Researcher: The target is a nuclear transport factor 2 family protein from Sphingomonadaceae: MPDNTAIIAELADRQAITDLLLAYCGACDRCDEGALHACFHPDSTHDHGGYRGPSSEWVAPALAWLQGRASITHMIATPRIVVRGDSAVSDCHFVAYNRLAKDADLTEEVLVKGRYVDRLVRTAEGWKIIHRVGIHDLELVRDIPTSDRPDPQGPKSGTGADDPFTKELAALLAS

The starting minibinder is: SERIFIFNRDGTVTIITDEGTVTVPLDEDDEDFWDFYDHIRSGDPNDPETQEARRRFREEAREQQ

The predicted pose of the binder on its target:
């Protein structure tokens, strides 16, 4: 049987990488530029959606496109992760969603299905993405009457401080 | 109305709208393609350039039929 210390270290690395990918999703969902930058190693590169270049230069345009949209959602399936020392690769499917009110009567709805294929490295600040391939398999865009997507009663998704997760996290950290 | 973009493994993109279906090569460095893509995807129907992109789409869909 493998050594328990080695198994625990492997599981901890897998969890840390999974948490990083979820932090990426949350940073996009809440349009949190600082948190999104923090997911990437400073030398990280991107190949995503027609963009090839530094990840640091991808962040602002990506969030500008999301700005003003509602119900921004990035969901990932359980990633497949292989760790070798201070390096890793991961592969996960994603589904992304958002809405944009074009005017009072018409809303653009966007759904994207794809994959994130990442190289990752361990740093002093934890695991970071060093190369991101963002694969789009399918994009569906439709215009719907705004009345077909009424806001439900109860809590809503927000950006920054307006999101319930940001509020609950701040409260936890202050305790 | 719906616009569906399928990014195929052979390096083409299939675009499906209420006006038809086209499959065209995807050249990631081709700025004219991305401009066309943006107009079909999210262009303002009152924008003359979006109207031209939709006309080109219809013409191509007919030719591929």
């Amino acid at each position: 049987m493998p050594d328990n210390t080695a198994i625990i270290a492997e599981l901890a690395d897998r969890q840390a990488i999974t948490d990083l990918l979820l932090a990426y999703c949350g940073a996009c969902d809440r349009c949190d530029e600082g948190a999104l930058h923090a997911c990437f190693h400073p030398d990280s590169t991107h190949d995503h959606g027609g963009y090839r270049g530094p990840s640091s230069e991808w962040v602002a345009p990506a969030l500008a496109w999301l700005q003003g949209r509602a119900s921004i959602t990035h969901m990932i399936a359980t990633p497949r992760i292989v760790v070798r020392g201070d390096s890793a690769v991961s592969d996960c499917h994603f589904v992304a969603y958002n809405r944009l009110a074009k005017d009072a009567d018409l809303t653009e709805e966007v759904l994207v299905k794809g994959r994130y294929v990442d190289r990752l490295v361990r740093t002093a600040e934890g695991w970071k993405i060093i190369h991101r391939v963002g694969i789009h398999d399918l994009e569906l865009v439709r215009d719907i009457p705004t009345s077909d997507r009424p806001d439900p009663q109860g809590p809503k998704s927000g950006t920054g401080a307006d999101d319930p997760f940001t509020k609950e996290l701040a409260a936890l950290l202050a305790s | 109305s719906e616009r569906i973009f399928i990014f195929n493994r052979d390096g083409t993109v299939t675009i499906i709208t209420d006006e038809g279906t086209v499959t065209v090569p995807l050249d990631e460095d081709d700025e004219d393609f991305w401009d066309f893509y943006d107009h079909i995807r999210s262009g303002d129907p009152n924008d003359p350039e979006t109207q031209e992109a939709r006309r080109r789409f219809r013409e191509e869909a007919r030719e591929q039929q």

How does it sit?

Modeller: Its first strand pairs with the target strand spanning Asp137 to Asp143, using backbone hydrogen bonds from Ser1, Arg3, Phe5 and Phe7. A binder loop lies near target Asp47 and Arg52, while the first helix reaches target Glu108, Glu139 and Val141. All structures and effects here are computed, not measured, and come from predictions of the interface.

Researcher: What about p.Ser1Pro/p.Arg3Asn/p.Phe5Tyr/p.Ser42Val? Ser1, Arg3 and Phe5 pair with the target strand, and Arg3 and Ser42 both engage target Glu108.

Modeller: This candidate is expected to reduce affinity sharply, and it cannot be placed reliably. Losing Arg3's charge and Ser42's hydroxyl may leave Glu108 without partners.

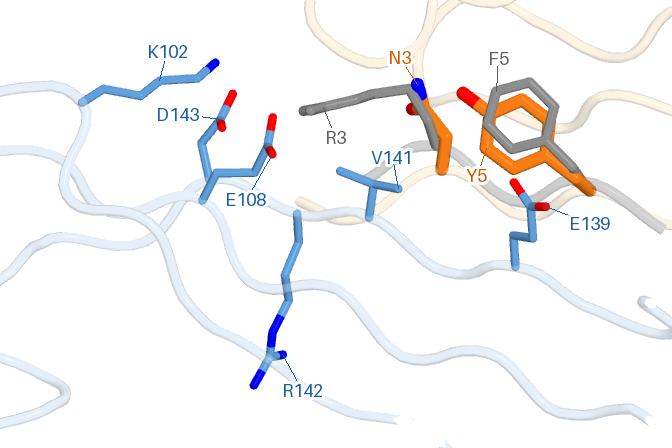
Binder p.Arg3Asn/p.Phe5Tyr overlaid on the parent's pose near target Glu108, Glu139 and Asp143, with old side chains gray, new ones orange and target residues blue. The close-ups each come from a single predicted structure, whose polar contacts are dashed; the text follows the consensus of the predictions, so the two can differ.

Researcher: And p.Arg3Trp/p.Glu28Asp/p.Ser42Thr? Arg3 forms salt bridges with target Glu108 and Asp143, Glu28 lies near target Asp47, and Ser42 hydrogen-bonds to Glu108.

Modeller: A large drop in affinity is expected, with no dependable pose. The other changes are conservative, so I suspect tryptophan, which cannot replace those salt bridges.

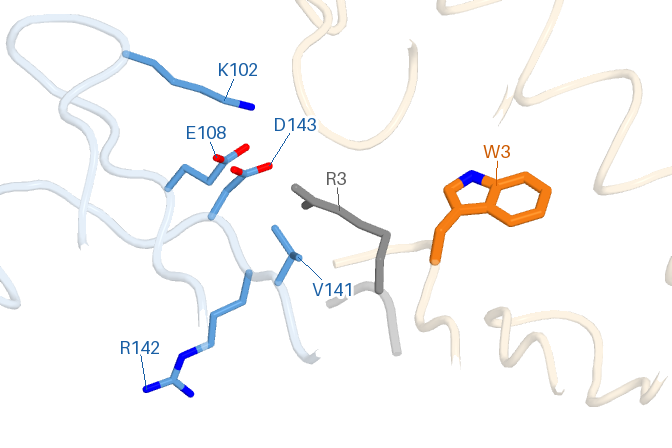
Binder p.Arg3Trp overlaid on the parent's pose near target Glu108 and Asp143.

Researcher: How does p.Glu2Lys/p.Ile4Val/p.Phe5Leu/p.Phe7Tyr fare? Glu2 pairs with target Arg142, Ile4 touches target Leu140, and both phenylalanines lie against target Glu139.

Modeller: It is expected to reduce affinity greatly, and its placement is uncertain. Lysine might repel Arg142, while smaller side chains at 4 and 5 could loosen the packing.

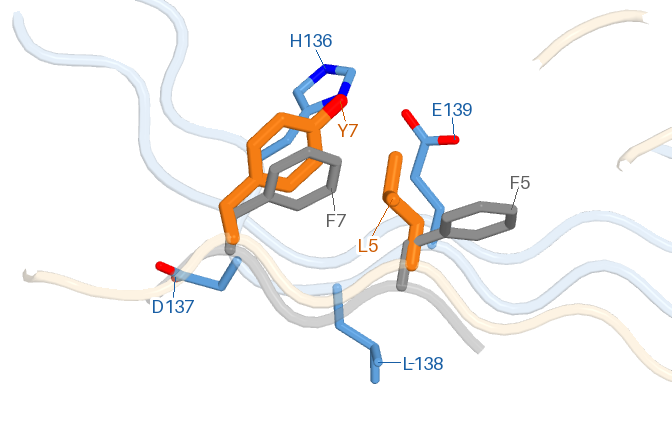
Binder p.Phe7Tyr/p.Phe5Leu beside target His136 to Glu139.

Researcher: Consider p.Phe7Trp/p.Glu28Arg. Phe7 rests on target His136 and Glu139, and Glu28 is close to the similarly charged target Asp47.

Modeller: This pair is expected to enhance affinity and becomes the parent. Trp7 spreads across target His136 through Glu139. Arg28 forms a salt bridge with Asp47 and hydrogen-bonds to the backbone of target Gly49 and Tyr51. Broader packing and the replacement of repulsion with attraction could both contribute.

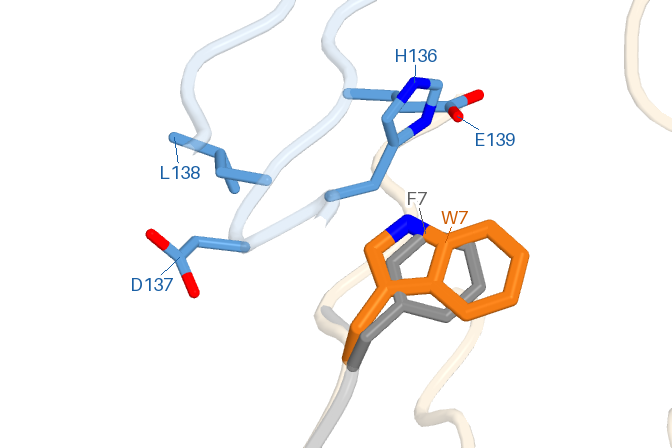
Binder p.Phe7Trp beside target His136 to Glu139.

Researcher: What of p.Gly11Asp/p.Trp34Phe/p.Arg41Ser? Gly11 has no lasting target contact, Trp34 covers target Gly49 and Gly50, and Arg41 engages target Glu139 and Val141.

Modeller: Affinity is expected to fall. Asp11 makes no steady contact, Phe34 loses the glycines, and Ser41 gives up the Glu139 salt bridge. Glycines leave backbone exposed, which a broad tryptophan ring may cover better.

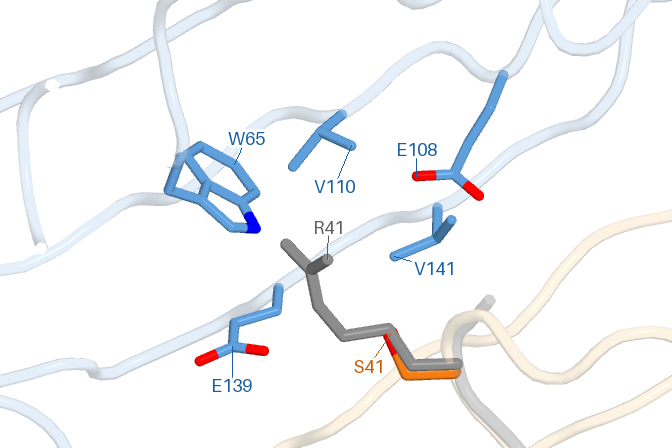
Binder p.Arg41Ser near target Glu108, Glu139 and Val141.

Researcher: Take p.Phe5Thr/p.Trp7Ile/p.Arg28Leu/p.Ser42Ala. The aromatics lie along the target strand, Arg28 pairs with target Asp47, and Ser42 bonds to target Lys102 and Glu108.

Modeller: That is expected to reduce affinity severely, leaving no trustworthy pose. Removing aromatic surface and polar partners together probably weakens several parts of the interface.

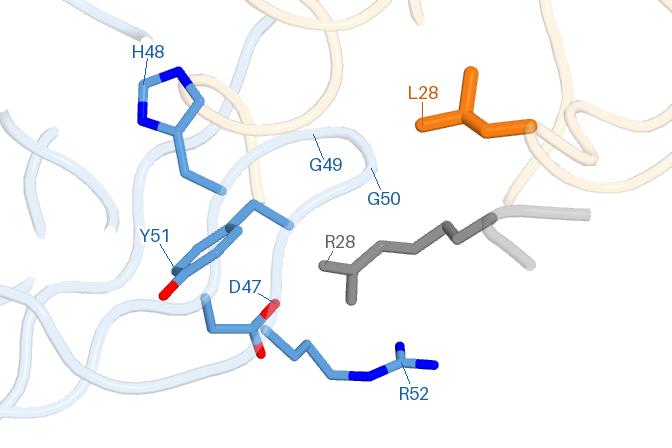
Binder p.Arg28Leu overlaid on the parent's pose near target Asp47 to Arg52.

Researcher: And p.Val13Leu/p.Asp29Gln/p.Arg41Ala/p.Ser42His? Val13 lacks steady target contacts, Asp29 pairs with target Arg52, Arg41 pairs with target Glu139 near target Arg69, and Ser42 bonds to Glu108.

Modeller: The set is expected to enhance affinity, so it carries forward. His42 hydrogen-bonds to target Glu108 and Glu139 and packs against Glu108 and Val141. Ala41 only grazes the target, while Leu13 and Gln29 make no lasting contact. Histidine's contacts and relief from Arg69 repulsion may outweigh the lost salt bridges.

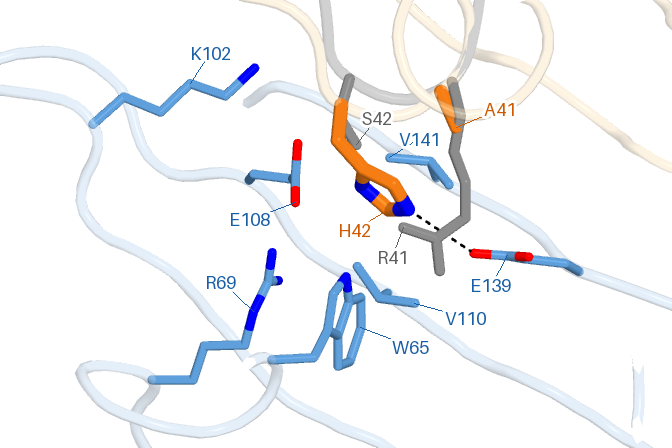
Binder p.Ser42His/p.Arg41Ala near target Arg69, Glu108, Glu139 and Val141.

Researcher: What happens with p.Glu2Gln/p.Arg3Gln/p.Phe5His? These residues currently meet target Arg142, Asp143 and Glu139, respectively.

Modeller: Much lower affinity is expected, and the prediction settles on no clear arrangement. Hydrogen-bonding side chains may be poor substitutes for the original charges and hydrophobic ring.

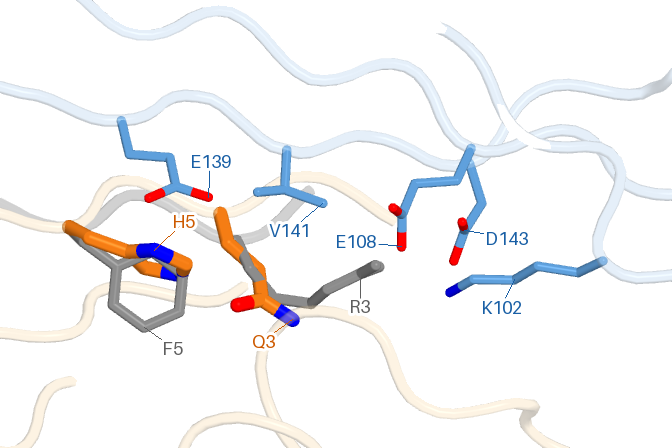
Binder p.Arg3Gln/p.Phe5His near target Glu139, Val141 and Asp143.

Researcher: How about p.Arg3Lys/p.Ile6Arg/p.Arg28Gly/p.Ala41Gly? Arg3 engages target Val141 and Asp143, Arg28 holds target Asp47 and Gly49, and Ile6 and Ala41 only brush the surface.

Modeller: It is expected to reduce affinity markedly. Lys3 keeps the Asp143 salt bridge but loses packing against Val141, and Arg6 gains contact with target Leu138. Gly28 surrenders arginine's bonds, a plausible cost, and Gly41 might destabilize the helix.

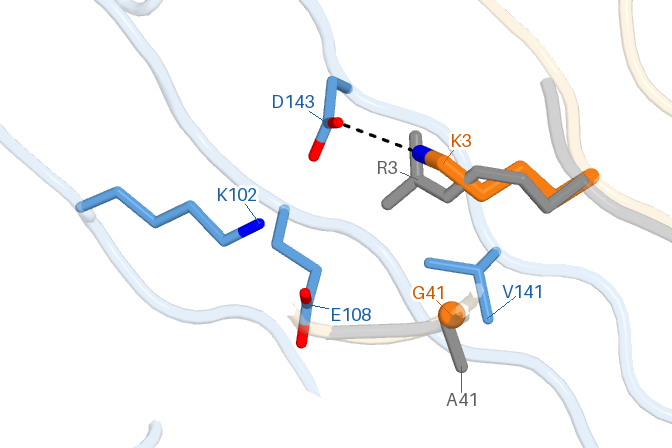
Binder p.Arg3Lys/p.Ala41Gly near target Glu108, Val141 and Asp143.

Researcher: What about p.Glu19Asp/p.Gln29Asp/p.Asp30Ser? All are loop positions without steady target contacts.

Modeller: They are expected to enhance affinity, giving a new parent. Asp29 restores the salt bridge with target Arg52, and binder Tyr37 gains packing against target Glu139. Asp19 and Ser30 form no lasting contacts. The charge pair is the likeliest reason, though it is not isolated.

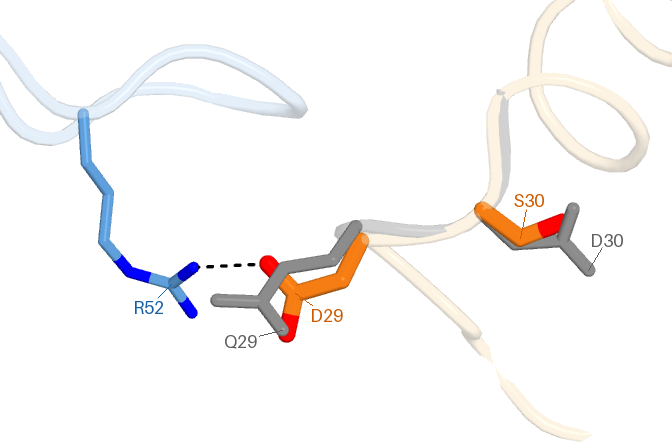
Binder p.Gln29Asp/p.Asp30Ser near target Arg52.

Researcher: And p.Val24Met/p.Glu31Pro/p.Glu52Ala, in the third strand and the two helices? None consistently touches the target.

Modeller: Affinity is expected to stay about the same, and the parent remains. The new residues also stay off the target, probably explaining the tolerance, although binder Tyr37 loses its packing against Glu139.

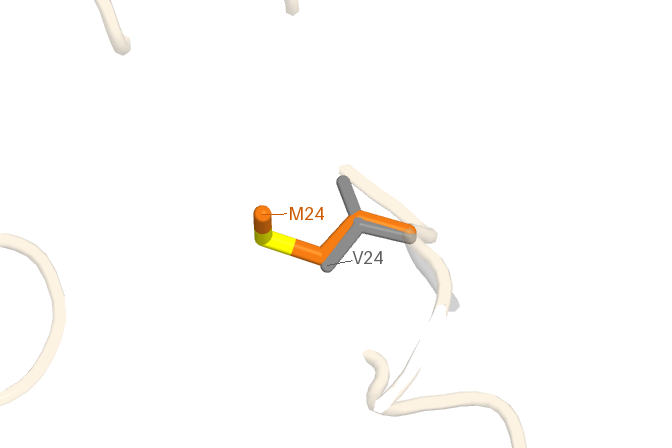
Binder p.Val24Met, with no target residue close enough to draw.

Researcher: Consider p.Ile4Val/p.Arg28Glu/p.His42Asn. Ile4 touches target Leu140, Arg28 pairs with target Asp47, and His42 contacts target Lys102, Glu108 and Val141.

Modeller: A steep loss of affinity is expected, without a credible pose. Glutamate would again put negative charge beside Asp47. The starting design accommodates that, so the smaller side chains at 4 and 42 may share responsibility.

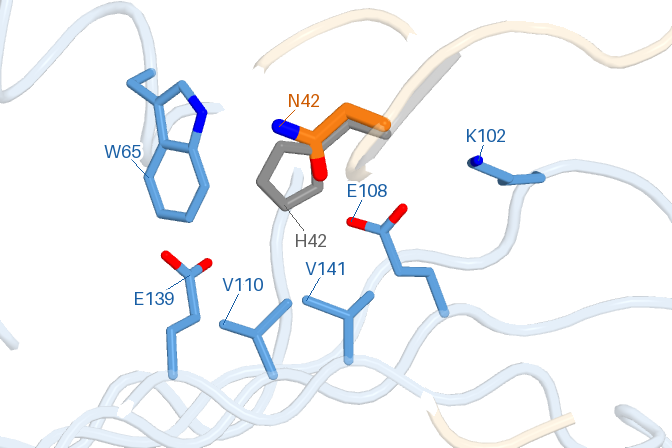
Binder p.His42Asn overlaid on the parent's pose near target Lys102, Glu108 and Val141.

Researcher: What of p.Arg3Trp/p.Phe5Tyr/p.Trp7Ser/p.Arg28Trp? The arginines pair with target Asp143 and Asp47, while the aromatics cover target His136 through Glu139.

Modeller: This is expected to reduce affinity drastically, and the binder's position is unresolved. Tryptophans cannot supply those salt bridges, and serine likely leaves Trp7's patch uncovered.

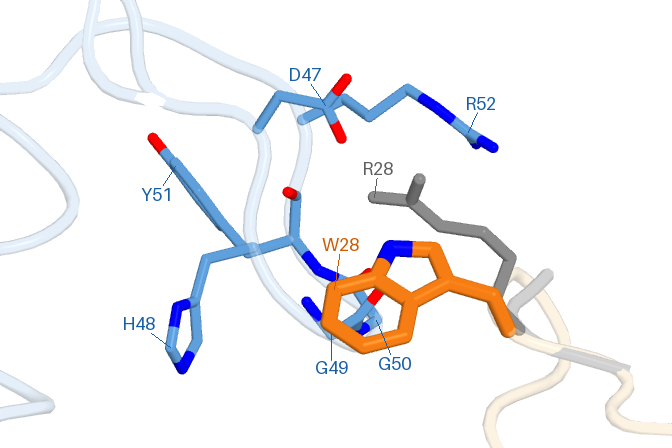
Binder p.Arg28Trp overlaid on the parent's pose near target Asp47 to Arg52.

Researcher: And p.Arg3Lys/p.Ala41Leu? Arg3 contacts target Val141 and Asp143, and Ala41 lightly touches target Glu108 and Val141.

Modeller: Expected affinity falls a long way. Lys3 retains only its backbone pairing with Val141. Leu41 packs against that valine, but binder Trp7, Tyr37 and His42 each lose contacts. Lysine may not reproduce arginine's fit, and leucine may displace the helix.

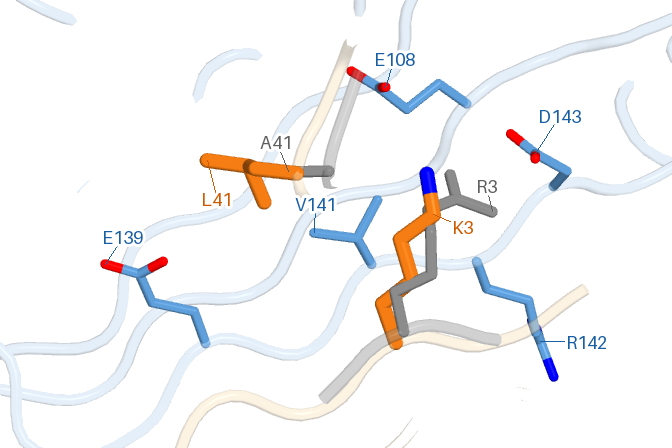
Binder p.Arg3Lys/p.Ala41Leu near target Glu139, Val141 and Asp143.

Researcher: How does p.Ile4Met/p.Ala41Glu do? Ile4 rests against target Leu140, and Ala41 skims target Glu108 and Val141.

Modeller: It is expected to reduce affinity substantially. Met4 reaches target Leu138 as well as Leu140, but Glu41 presses against target Glu139, and binder Tyr37 and His42 lose contacts. Repulsion between the glutamates probably outweighs any added packing.

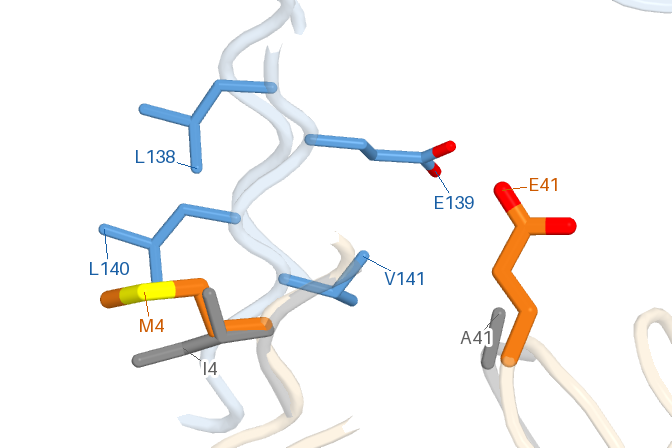
Binder p.Ile4Met/p.Ala41Glu beside target Leu138 to Val141.

Researcher: What about p.Glu2Asn/p.Arg3Ala/p.Phe5Val/p.Ala41Val? The strand residues meet target Arg142, Asp143 and Glu139, respectively, and Ala41 grazes target Val141.

Modeller: Far weaker affinity is expected. Ala3 and Val5 preserve the backbone pairing, and Val41 packs against Val141. However, Asn2 makes only glancing contact, the Asp143 salt bridge disappears, and binder Trp7 loses target Leu138 and Glu139. Strand pairing alone seems insufficient.

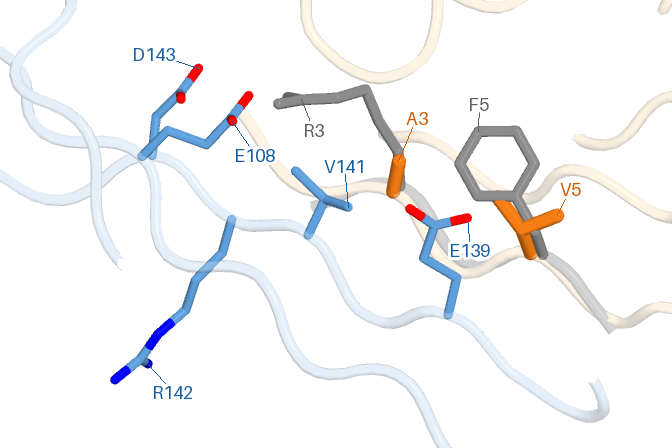
Binder p.Arg3Ala/p.Phe5Val near target Glu139, Val141 and Asp143.

Researcher: Which design is best overall?

Modeller: The current parent, carrying p.Phe7Trp/p.Val13Leu/p.Glu19Asp/p.Glu28Arg/p.Asp30Ser/p.Arg41Ala/p.Ser42His, has a confidently modelled interface and is expected to enhance affinity greatly over the start.

Its sequence is: SERIFIWNRDGTLTIITDDGTVTVPLDRDSEDFWDFYDHIAHGDPNDPETQEARRRFREEAREQQ

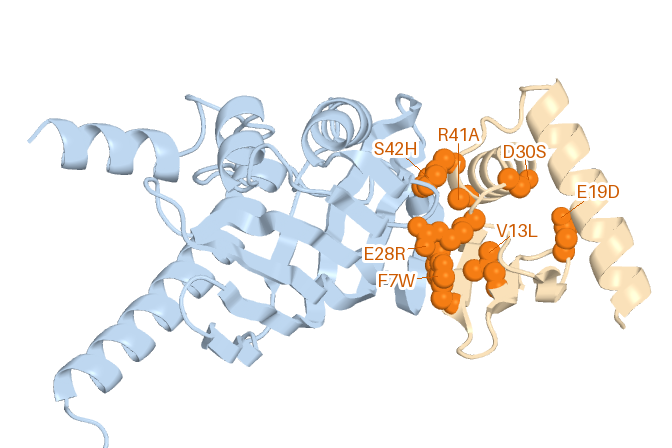
The final complex, with the target pale blue, the binder pale orange and side chains differing from the start as orange spheres.

Researcher: What does this target want from a binder?

Modeller: The predictions favor a strand paired with target Asp137 to Asp143, bearing arginine at 3 for Asp143, hydrophobic Ile4 for Leu140, and aromatic Phe5 and Trp7 over His136 to Glu139. In the loop, they favor positive Arg28 and negative Asp29 opposite target Asp47 and Arg52. On the helix, they favor Trp34 over the target's glycines, Tyr37 against Glu139, and small Ala41 beside His42, which meets Glu108 and Val141.

They argue against replacing Arg3, even with lysine, removing the positive charge at 28, shrinking the aromatics, or placing an acid or a larger hydrophobic residue at 41. Every candidate combines substitutions, so these individual preferences remain inferences.